Designing a minibinder against Vibrio ferredoxin-1

The target is ferredoxin-1 from Vibrio.

Target sequence: MPKHTIKVNGELIDCAYNQDLSLLGQLEQVGYRIPRGCGIGCCGVCKLRLSKGQVVMDHKGGISDQDIEQGYILPCCSYPTEDIEILV

Starting binder sequence: NNAVNMGINRFKRGEGYYADLIVRMPARYASGILRFLEKSRFPIEEVKVEEEGDRATVTVRLAGRSDQDVRRIGRNLASRVIRVLRELAQ

Structure prediction before any mutation:
Amino acid sequence: MPKHTIKVNGELIDCAYNQDLSLLGQLEQVGYRIPRGCGIGCCGVCKLRLSKGQVVMDHKGGISDQDIEQGYILPCCSYPTEDIEILV
Amino acid sequence: NNAVNMGINRFKRGEGYYADLIVRMPARYASGILRFLEKSRFPIEEVKVEEEGDRATVTVRLAGRSDQDVRRIGRNLASRVIRVLRELAQ
């Protein structure tokens, strides 16, 4: 089980714990299809809205500071630091 | 503005593995975070604080045994930092 809970559009998801798995990997594991570009945080294709909680992002420039301030994240390089909810 | 954002930037220098945990927060919380960091047992090599207006950026340089190790250390510290920030906000 993941260390933190993840809700997608209000629904709790159940994914196997893997400390190296990004949020994108966890979403794909339970059947969500998120656009995947570079997969390492440089292109921004996977961008989605974080509505609750916080992540830490290991991105490579694929997201602007303005988007980050508005609550957007790149799940391909995001790791939850607490319980979160995202909107897809 | 009460927004909190956290990023990790990982790099290798010589034989050393490092991660910078970058925390952007309201400036009023910076001192509490610095006090937490001073008491922590994380492998911190450097702490930088930058303030601009009512916002602050605290950058924590962490050392580890491998690239994967520093990522785990950085994620663990990020989780502790967010808990401290939530406590300071109460």
């Amino acid at each position: 089980m993941p260390k933190h809970t993840i809700k997608v559009n209000g629904e709790l998801i159940d994914c196997a714990y893997n400390q190296d798995l990004s949020l994108l990997g966890q979403l794909e594991q339970v059947g969500y299809r998120i656009p995947r570009g570079c997969g390492i945080g440089c292109c921004g294709v996977c961008k989605l809205r974080l509505s609750k909680g916080q992540v830490v992002m290991d991105h490579k420039g694929g997201i602007s500071d303005q988007d980050i301030e508005q609550g957007y994240i790149l799940p391909c390089c995001s790791y939850p630091t607490e319980d979160i909810e995202i909107l897809v | 503005n009460n927004a909190v954002n956290m990023g990790i930037n990982r790099f290798k220098r010589g034989e050393g593995y490092y991660a910078d945990l970058i925390v952007r927060m309201p400036a009023r919380y910076a001192s509490g975070i610095l006090r937490f960091l001073e008491k922590s047992r994380f492998p911190i090599e450097e702490v930088k604080v930058e303030e601009e207006g009512d916002r602050a950026t605290v950058t924590v340089r962490l050392a580890g045994r491998s690239d994967q190790d520093v990522r785990r250390i950085g994620r663990n510290l990020a989780s502790r930092v967010i808990r401290v920030l939530r406590e300071l906000a109460q």

All structures and outcomes here are computed predictions rather than laboratory measurements.

Round 1. Q: What do R75L and N76E do in the binder's second helix? R75 hydrogen-bonds to the backbone of target Q19 and rests against target Y79, while N76 only grazes target K3. A: Predicted affinity is about the same, and the starting sequence remains the working design. L75 keeps only the Y79 contact, and E76 has no lasting partner. Elsewhere, binder R24 and Q68 lose their links to target D65 and D20, respectively, but binder R71 gains a salt bridge to D20 that may compensate.

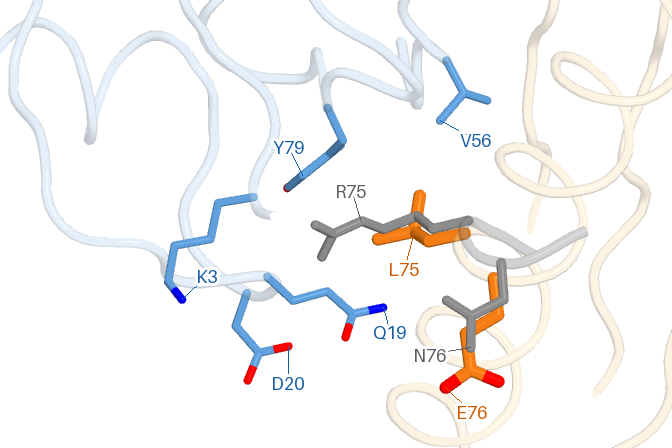
R75L and N76E, with old side chains in gray, new ones in orange and target residues, including K3, Q19 and Y79, in blue. The close-ups each come from a single predicted structure, whose polar contacts are dashed; the discussion ignores those that don't recur across predictions.

Round 2. Q: Binder R72, on the same helix, lies against target Q19. What happens with R72H? A: Predicted binding hardly moves, so R72 stays. Histidine keeps the Q19 contact and hydrogen-bonds to target D20, which also gains a salt bridge from binder R75. Extra polar contacts need not bring a net gain, perhaps because they replace good interactions with water.

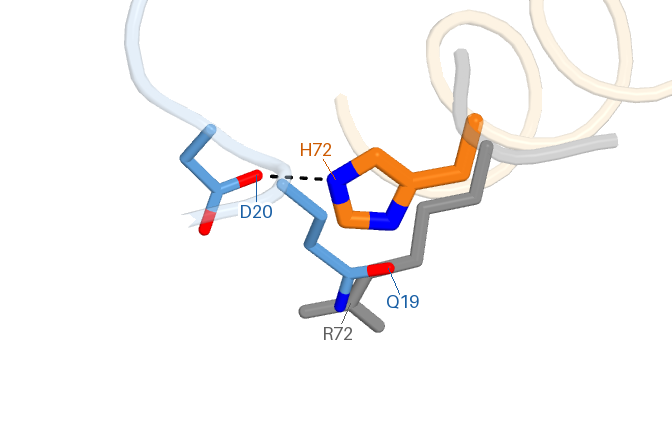
R72H beside target Q19 and D20.

Round 3. Q: Binder V4 sits in a loop and makes a backbone hydrogen bond to target Q54. Does V4M matter? A: The replacement is predicted to leave binding unchanged and is not kept. Methionine makes the same bond, as is reasonable for a contact that runs through the main chain.

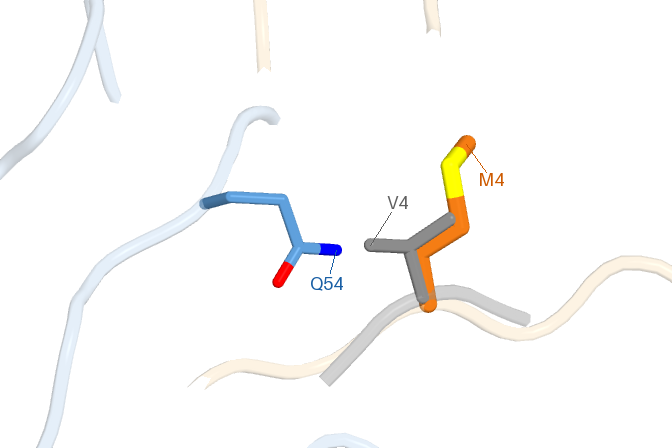
V4M beside target Q54.

Round 4. Q: In the binder's first strand, N5 leans on target I68. How does N5H fare? A: Predicted affinity increases, and N5H enters the working design. H5 touches both I68 and E69 on a target helix. The larger, flat ring probably covers this surface better than the asparagine amide does.

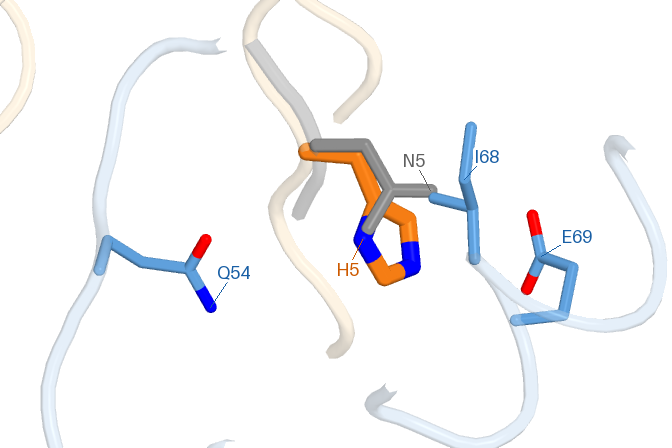
N5H with target Q54, I68 and E69.

Round 5. Q: Near the end of the binder's second helix, R86 forms a salt bridge with target E82. What does R86M do? A: The variant is expected to be a much weaker binder and is set aside. It has no reliable predicted placement on the target, so its contacts cannot be read. Methionine is long but offers neither a charge nor a hydrogen-bond donor, which suggests that E82 needs a polar partner.

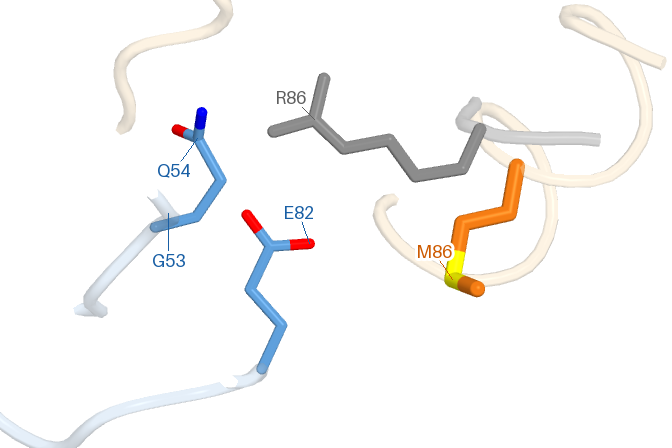
R86M with target G53, Q54 and E82.

Round 6. Q: Binder M6 and I8 both form backbone-to-backbone hydrogen bonds with target M57, pairing the first strand with a target strand. Both touch target V56, with M6 also reaching target T81 and I8 target D58. What follows from M6L plus I8K? A: Predicted affinity decreases sharply, and neither replacement is kept. No dependable bound arrangement emerges. A charged lysine may be poorly suited to covering the nonpolar V56, although this round cannot separate the two changes.

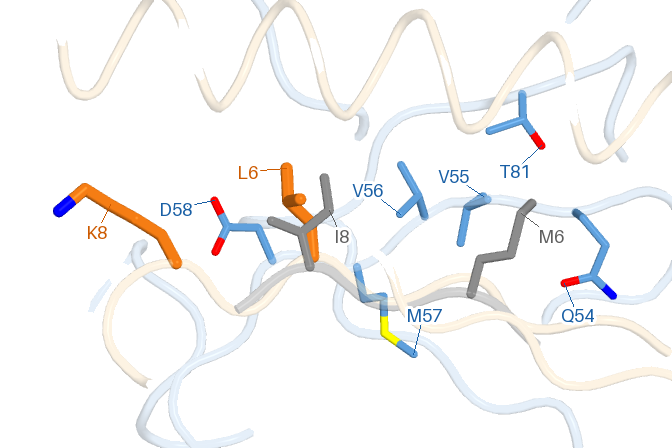
M6L and I8K laid onto the earlier design's pose, near target V56, M57, D58 and T81.

Round 7. Q: In the working design, R24 on the binder's second strand makes a salt bridge with target E69. What is the effect of R24L? A: It is predicted to weaken binding, so R24 stays. Leucine finds no regular partner, and binder R71 loses its contact with target Y79. A positive charge may be useful near this acidic target helix even without a fixed pairing, since R24 loses its bridge to target D65 in round 1 at no net cost.

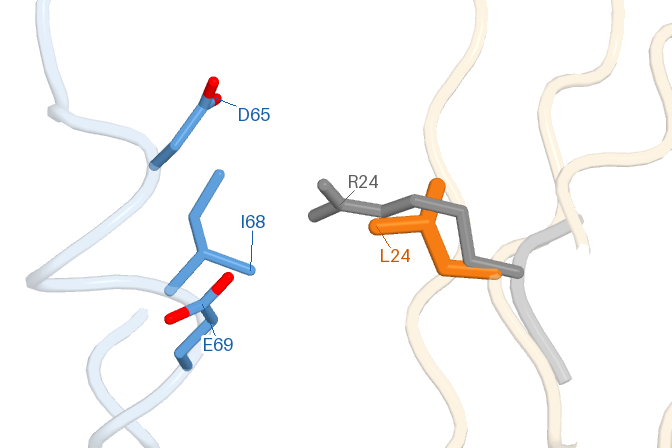
R24L with target D65, I68 and E69.

Round 8. Q: Binder M6 and I8 flank target V56 and bond to the backbone of target M57. What if both become valine, as M6V and I8V? A: The pair is predicted to impair binding severely, and the working design stands. The bound position is too uncertain to yield contacts. Valine is nonpolar and generally suits strands, so a plausible problem is reach: two shorter side chains may leave the surface around V56 poorly covered.

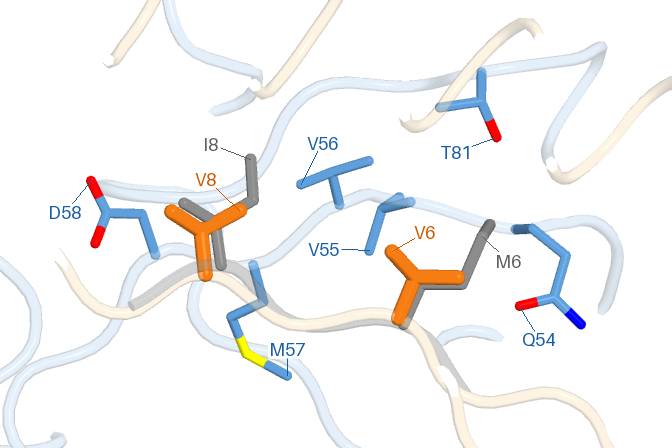
M6V and I8V with target V56, M57, D58 and T81.

Round 9. Q: Binder G7, in the first strand, only brushes target V56 and M57, while binder S79, in the second helix, contacts target T81. What do G7T and S79F do together? A: Predicted affinity holds level, and the pair is not adopted. T7 adds faint contacts with target H59 and I68, and F79 spreads across target P2, H4 and T81. Binder R75 gains a salt bridge to target D20, while binder R71 leaves target Y79. The replacements could each be neutral, or they could cancel.

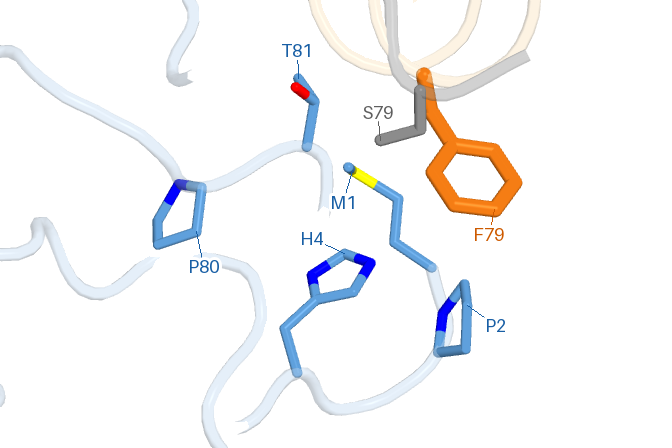
S79F with target P2, H4, P80 and T81.

Round 10. Q: What does G7T do alone, replacing the glycine that skims target V56 and M57? A: It is predicted to strengthen binding and joins the working design. T7 lightly touches target V56, M57, H59 and I68, while binder R71 loses its contacts with target D58 and Y79. These contacts do not clearly explain the gain. Threonine favors strand geometry far more than glycine does, so it may steady the pairing strand. The comparison also suggests that S79F offsets this benefit in round 9.

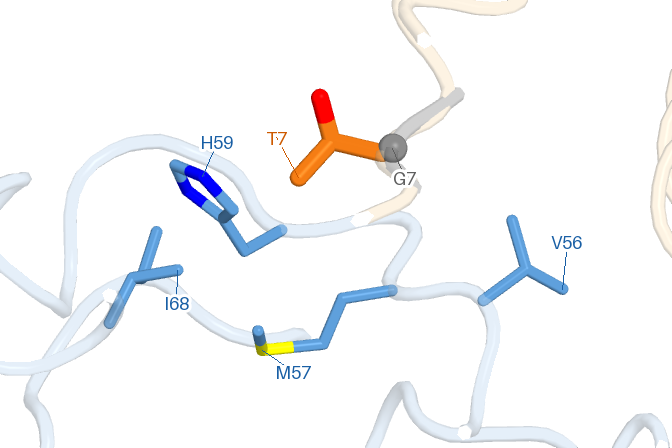
G7T with target V56, M57, H59 and I68.

Round 11. Q: Binder M6 sits against target V56 and T81. How does M6L behave by itself? A: Predicted affinity is essentially unchanged, and M6 is retained. Leucine gives up T81 but preserves the V56 contact and the backbone bond to target M57, while binder R72 gains a salt bridge to target D20. This tolerance points toward I8K as the likelier problem in round 6, though the binder there lacks T7.

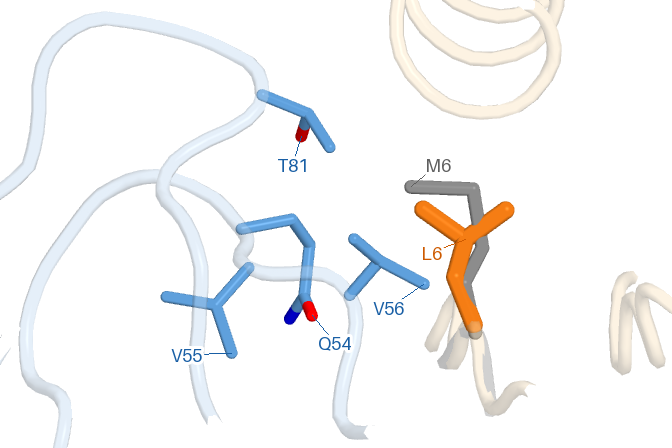
M6L with target Q54, V55, V56 and T81.

Round 12. Q: Binder R75 engages target Y79 and the backbone of target Q19, and binder R86 pairs with target E82. What comes of R75N with R86W? A: Predicted affinity decreases steeply, so both arginines stay. The variant cannot be placed on the target with any certainty. Asparagine may be too short to reach Y79, and bulky tryptophan may be a poor partner for E82, but their shares of the loss are unknown.

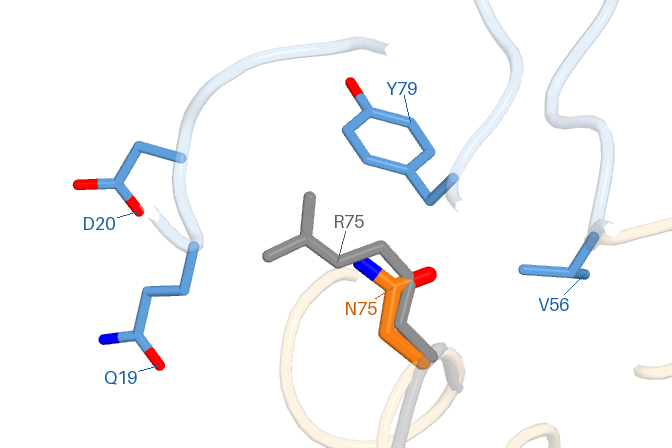
R75N laid onto the earlier design's pose, near target Q19, D20, V56 and Y79.

Round 13. Q: In the binder's second helix, R71 hydrogen-bonds to target Y79, and G74 has no consistent target contact. What about R71A with G74A? A: This variant is expected to be a stronger binder and becomes the working design. A71 just grazes target D58, and A74 still has no partner. Elsewhere, binder T7 settles against target H59 and binder R72 forms a salt bridge with target D20. Alanine in place of glycine may stabilize the helix, and trimming R71 may let its neighbors seat better, but neither replacement is tested alone.

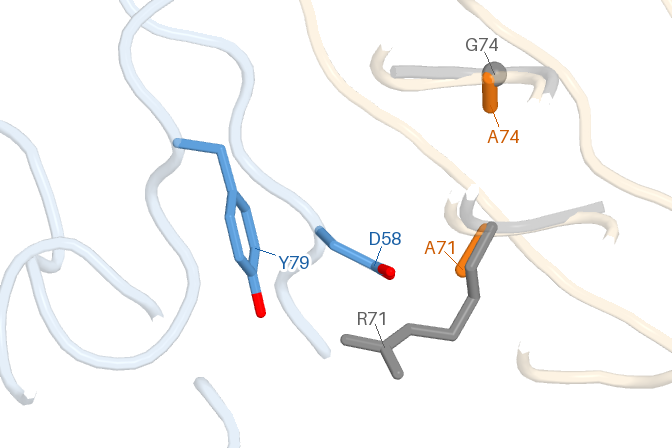
R71A and G74A with target D58 and Y79.

Round 14. Q: Binder R75 now contacts target Q19, D20 and Y79, while I82, farther along the same helix, rests on target Q54 and T81. What happens with R75G and I82S? A: Together they are predicted to weaken binding greatly and are dropped. G75 holds none of the arginine's contacts, and S82 hydrogen-bonds to target T81 and E82. Binder V4 and R86 gain packing against target Q54 and E82, respectively. These additions apparently cannot replace the surface covered by two large side chains, and glycine may also loosen the helix.

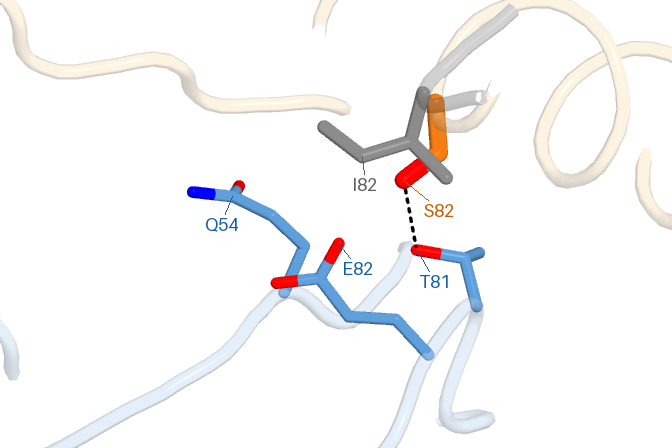
I82S with target Q54, T81 and E82.

Round 15. Q: On the binder's first strand, H5 meets target I68 and E69, and T7 meets target H59. How do H5Y and T7W compare? A: Predicted affinity decreases, so H5 and T7 remain. Y5 keeps both contacts and adds a hydrogen bond to E69, while W7 lies against target M57 and H59. The contacts do not account for the loss, though one or both larger rings may fit awkwardly beside the paired strands.

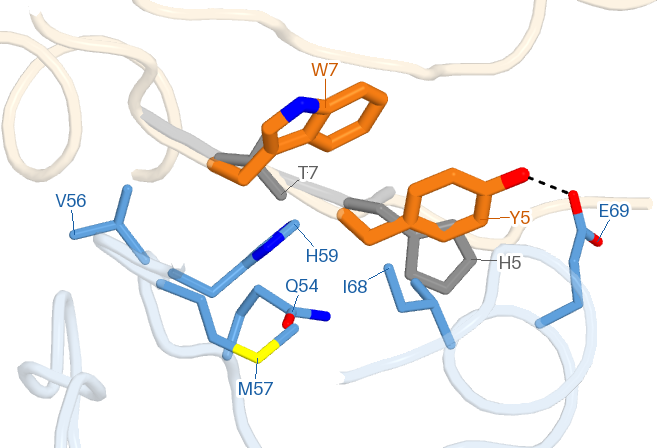
H5Y and T7W with target M57, H59, I68 and E69.

Round 16. Q: What does R86Y do to the binder, replacing the helix arginine that forms a salt bridge with target E82? A: The variant is expected to bind about equally well, and R86 is kept. Tyrosine lies against E82 and hydrogen-bonds to it. Set beside R86M, this suggests that a well-placed donor can stand in for the charge. Tryptophan also has a donor, but in a different geometry, and its effect in round 12 is mixed with that of R75N.

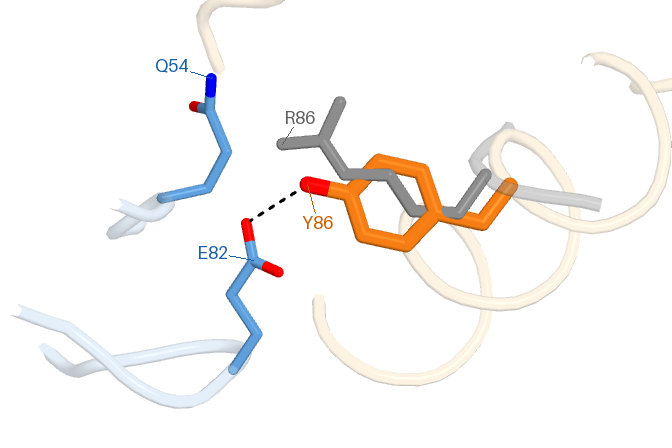
R86Y with target Q54 and E82.

The best design overall is the working design from round 13. It carries N5H, G7T, R71A and G74A and is expected to be a much stronger binder than the start.

Final binder sequence: NNAVHMTINRFKRGEGYYADLIVRMPARYASGILRFLEKSRFPIEEVKVEEEGDRATVTVRLAGRSDQDVARIARNLASRVIRVLRELAQ

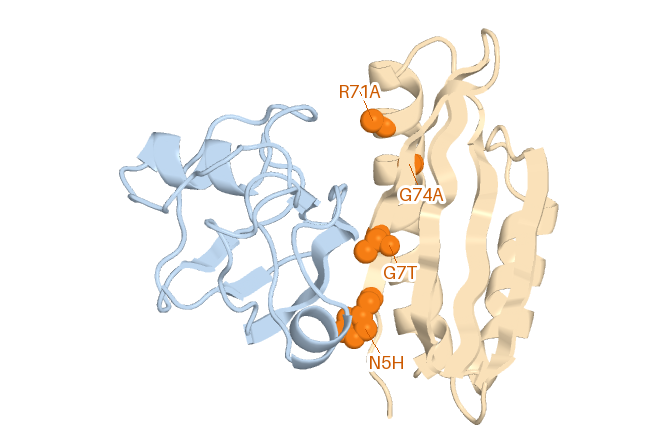
The whole final complex, with the target in pale blue, the binder in pale orange and the side chains that differ from the start as orange spheres.

The predictions favor a binder whose first strand pairs with the backbone of target M57 and covers target V56 with sizeable nonpolar side chains: methionine or leucine at binder position 6 and isoleucine at 8. Histidine at 5 suits target I68 and E69, and threonine at 7 does better than glycine beside target H59. Arginine at binder position 10 pairs with target D58, though no round varies it.

Along the binder's second helix, they favor alanines at 71 and 74, taken together, and arginines at 72 and 75 that reach target D20. Histidine is tolerated at 72, as is leucine at 75 alongside N76E. Binder I82 covers target Q54 and T81, and binder position 86 does best with arginine or tyrosine facing target E82.

The predictions argue against leucine at binder position 24 and methionine at 86. They also disfavor shrinking 6 and 8 together, shrinking 75 and 82 together, enlarging both 5 and 7 to bulky aromatics, and the combinations of M6L with I8K and R75N with R86W.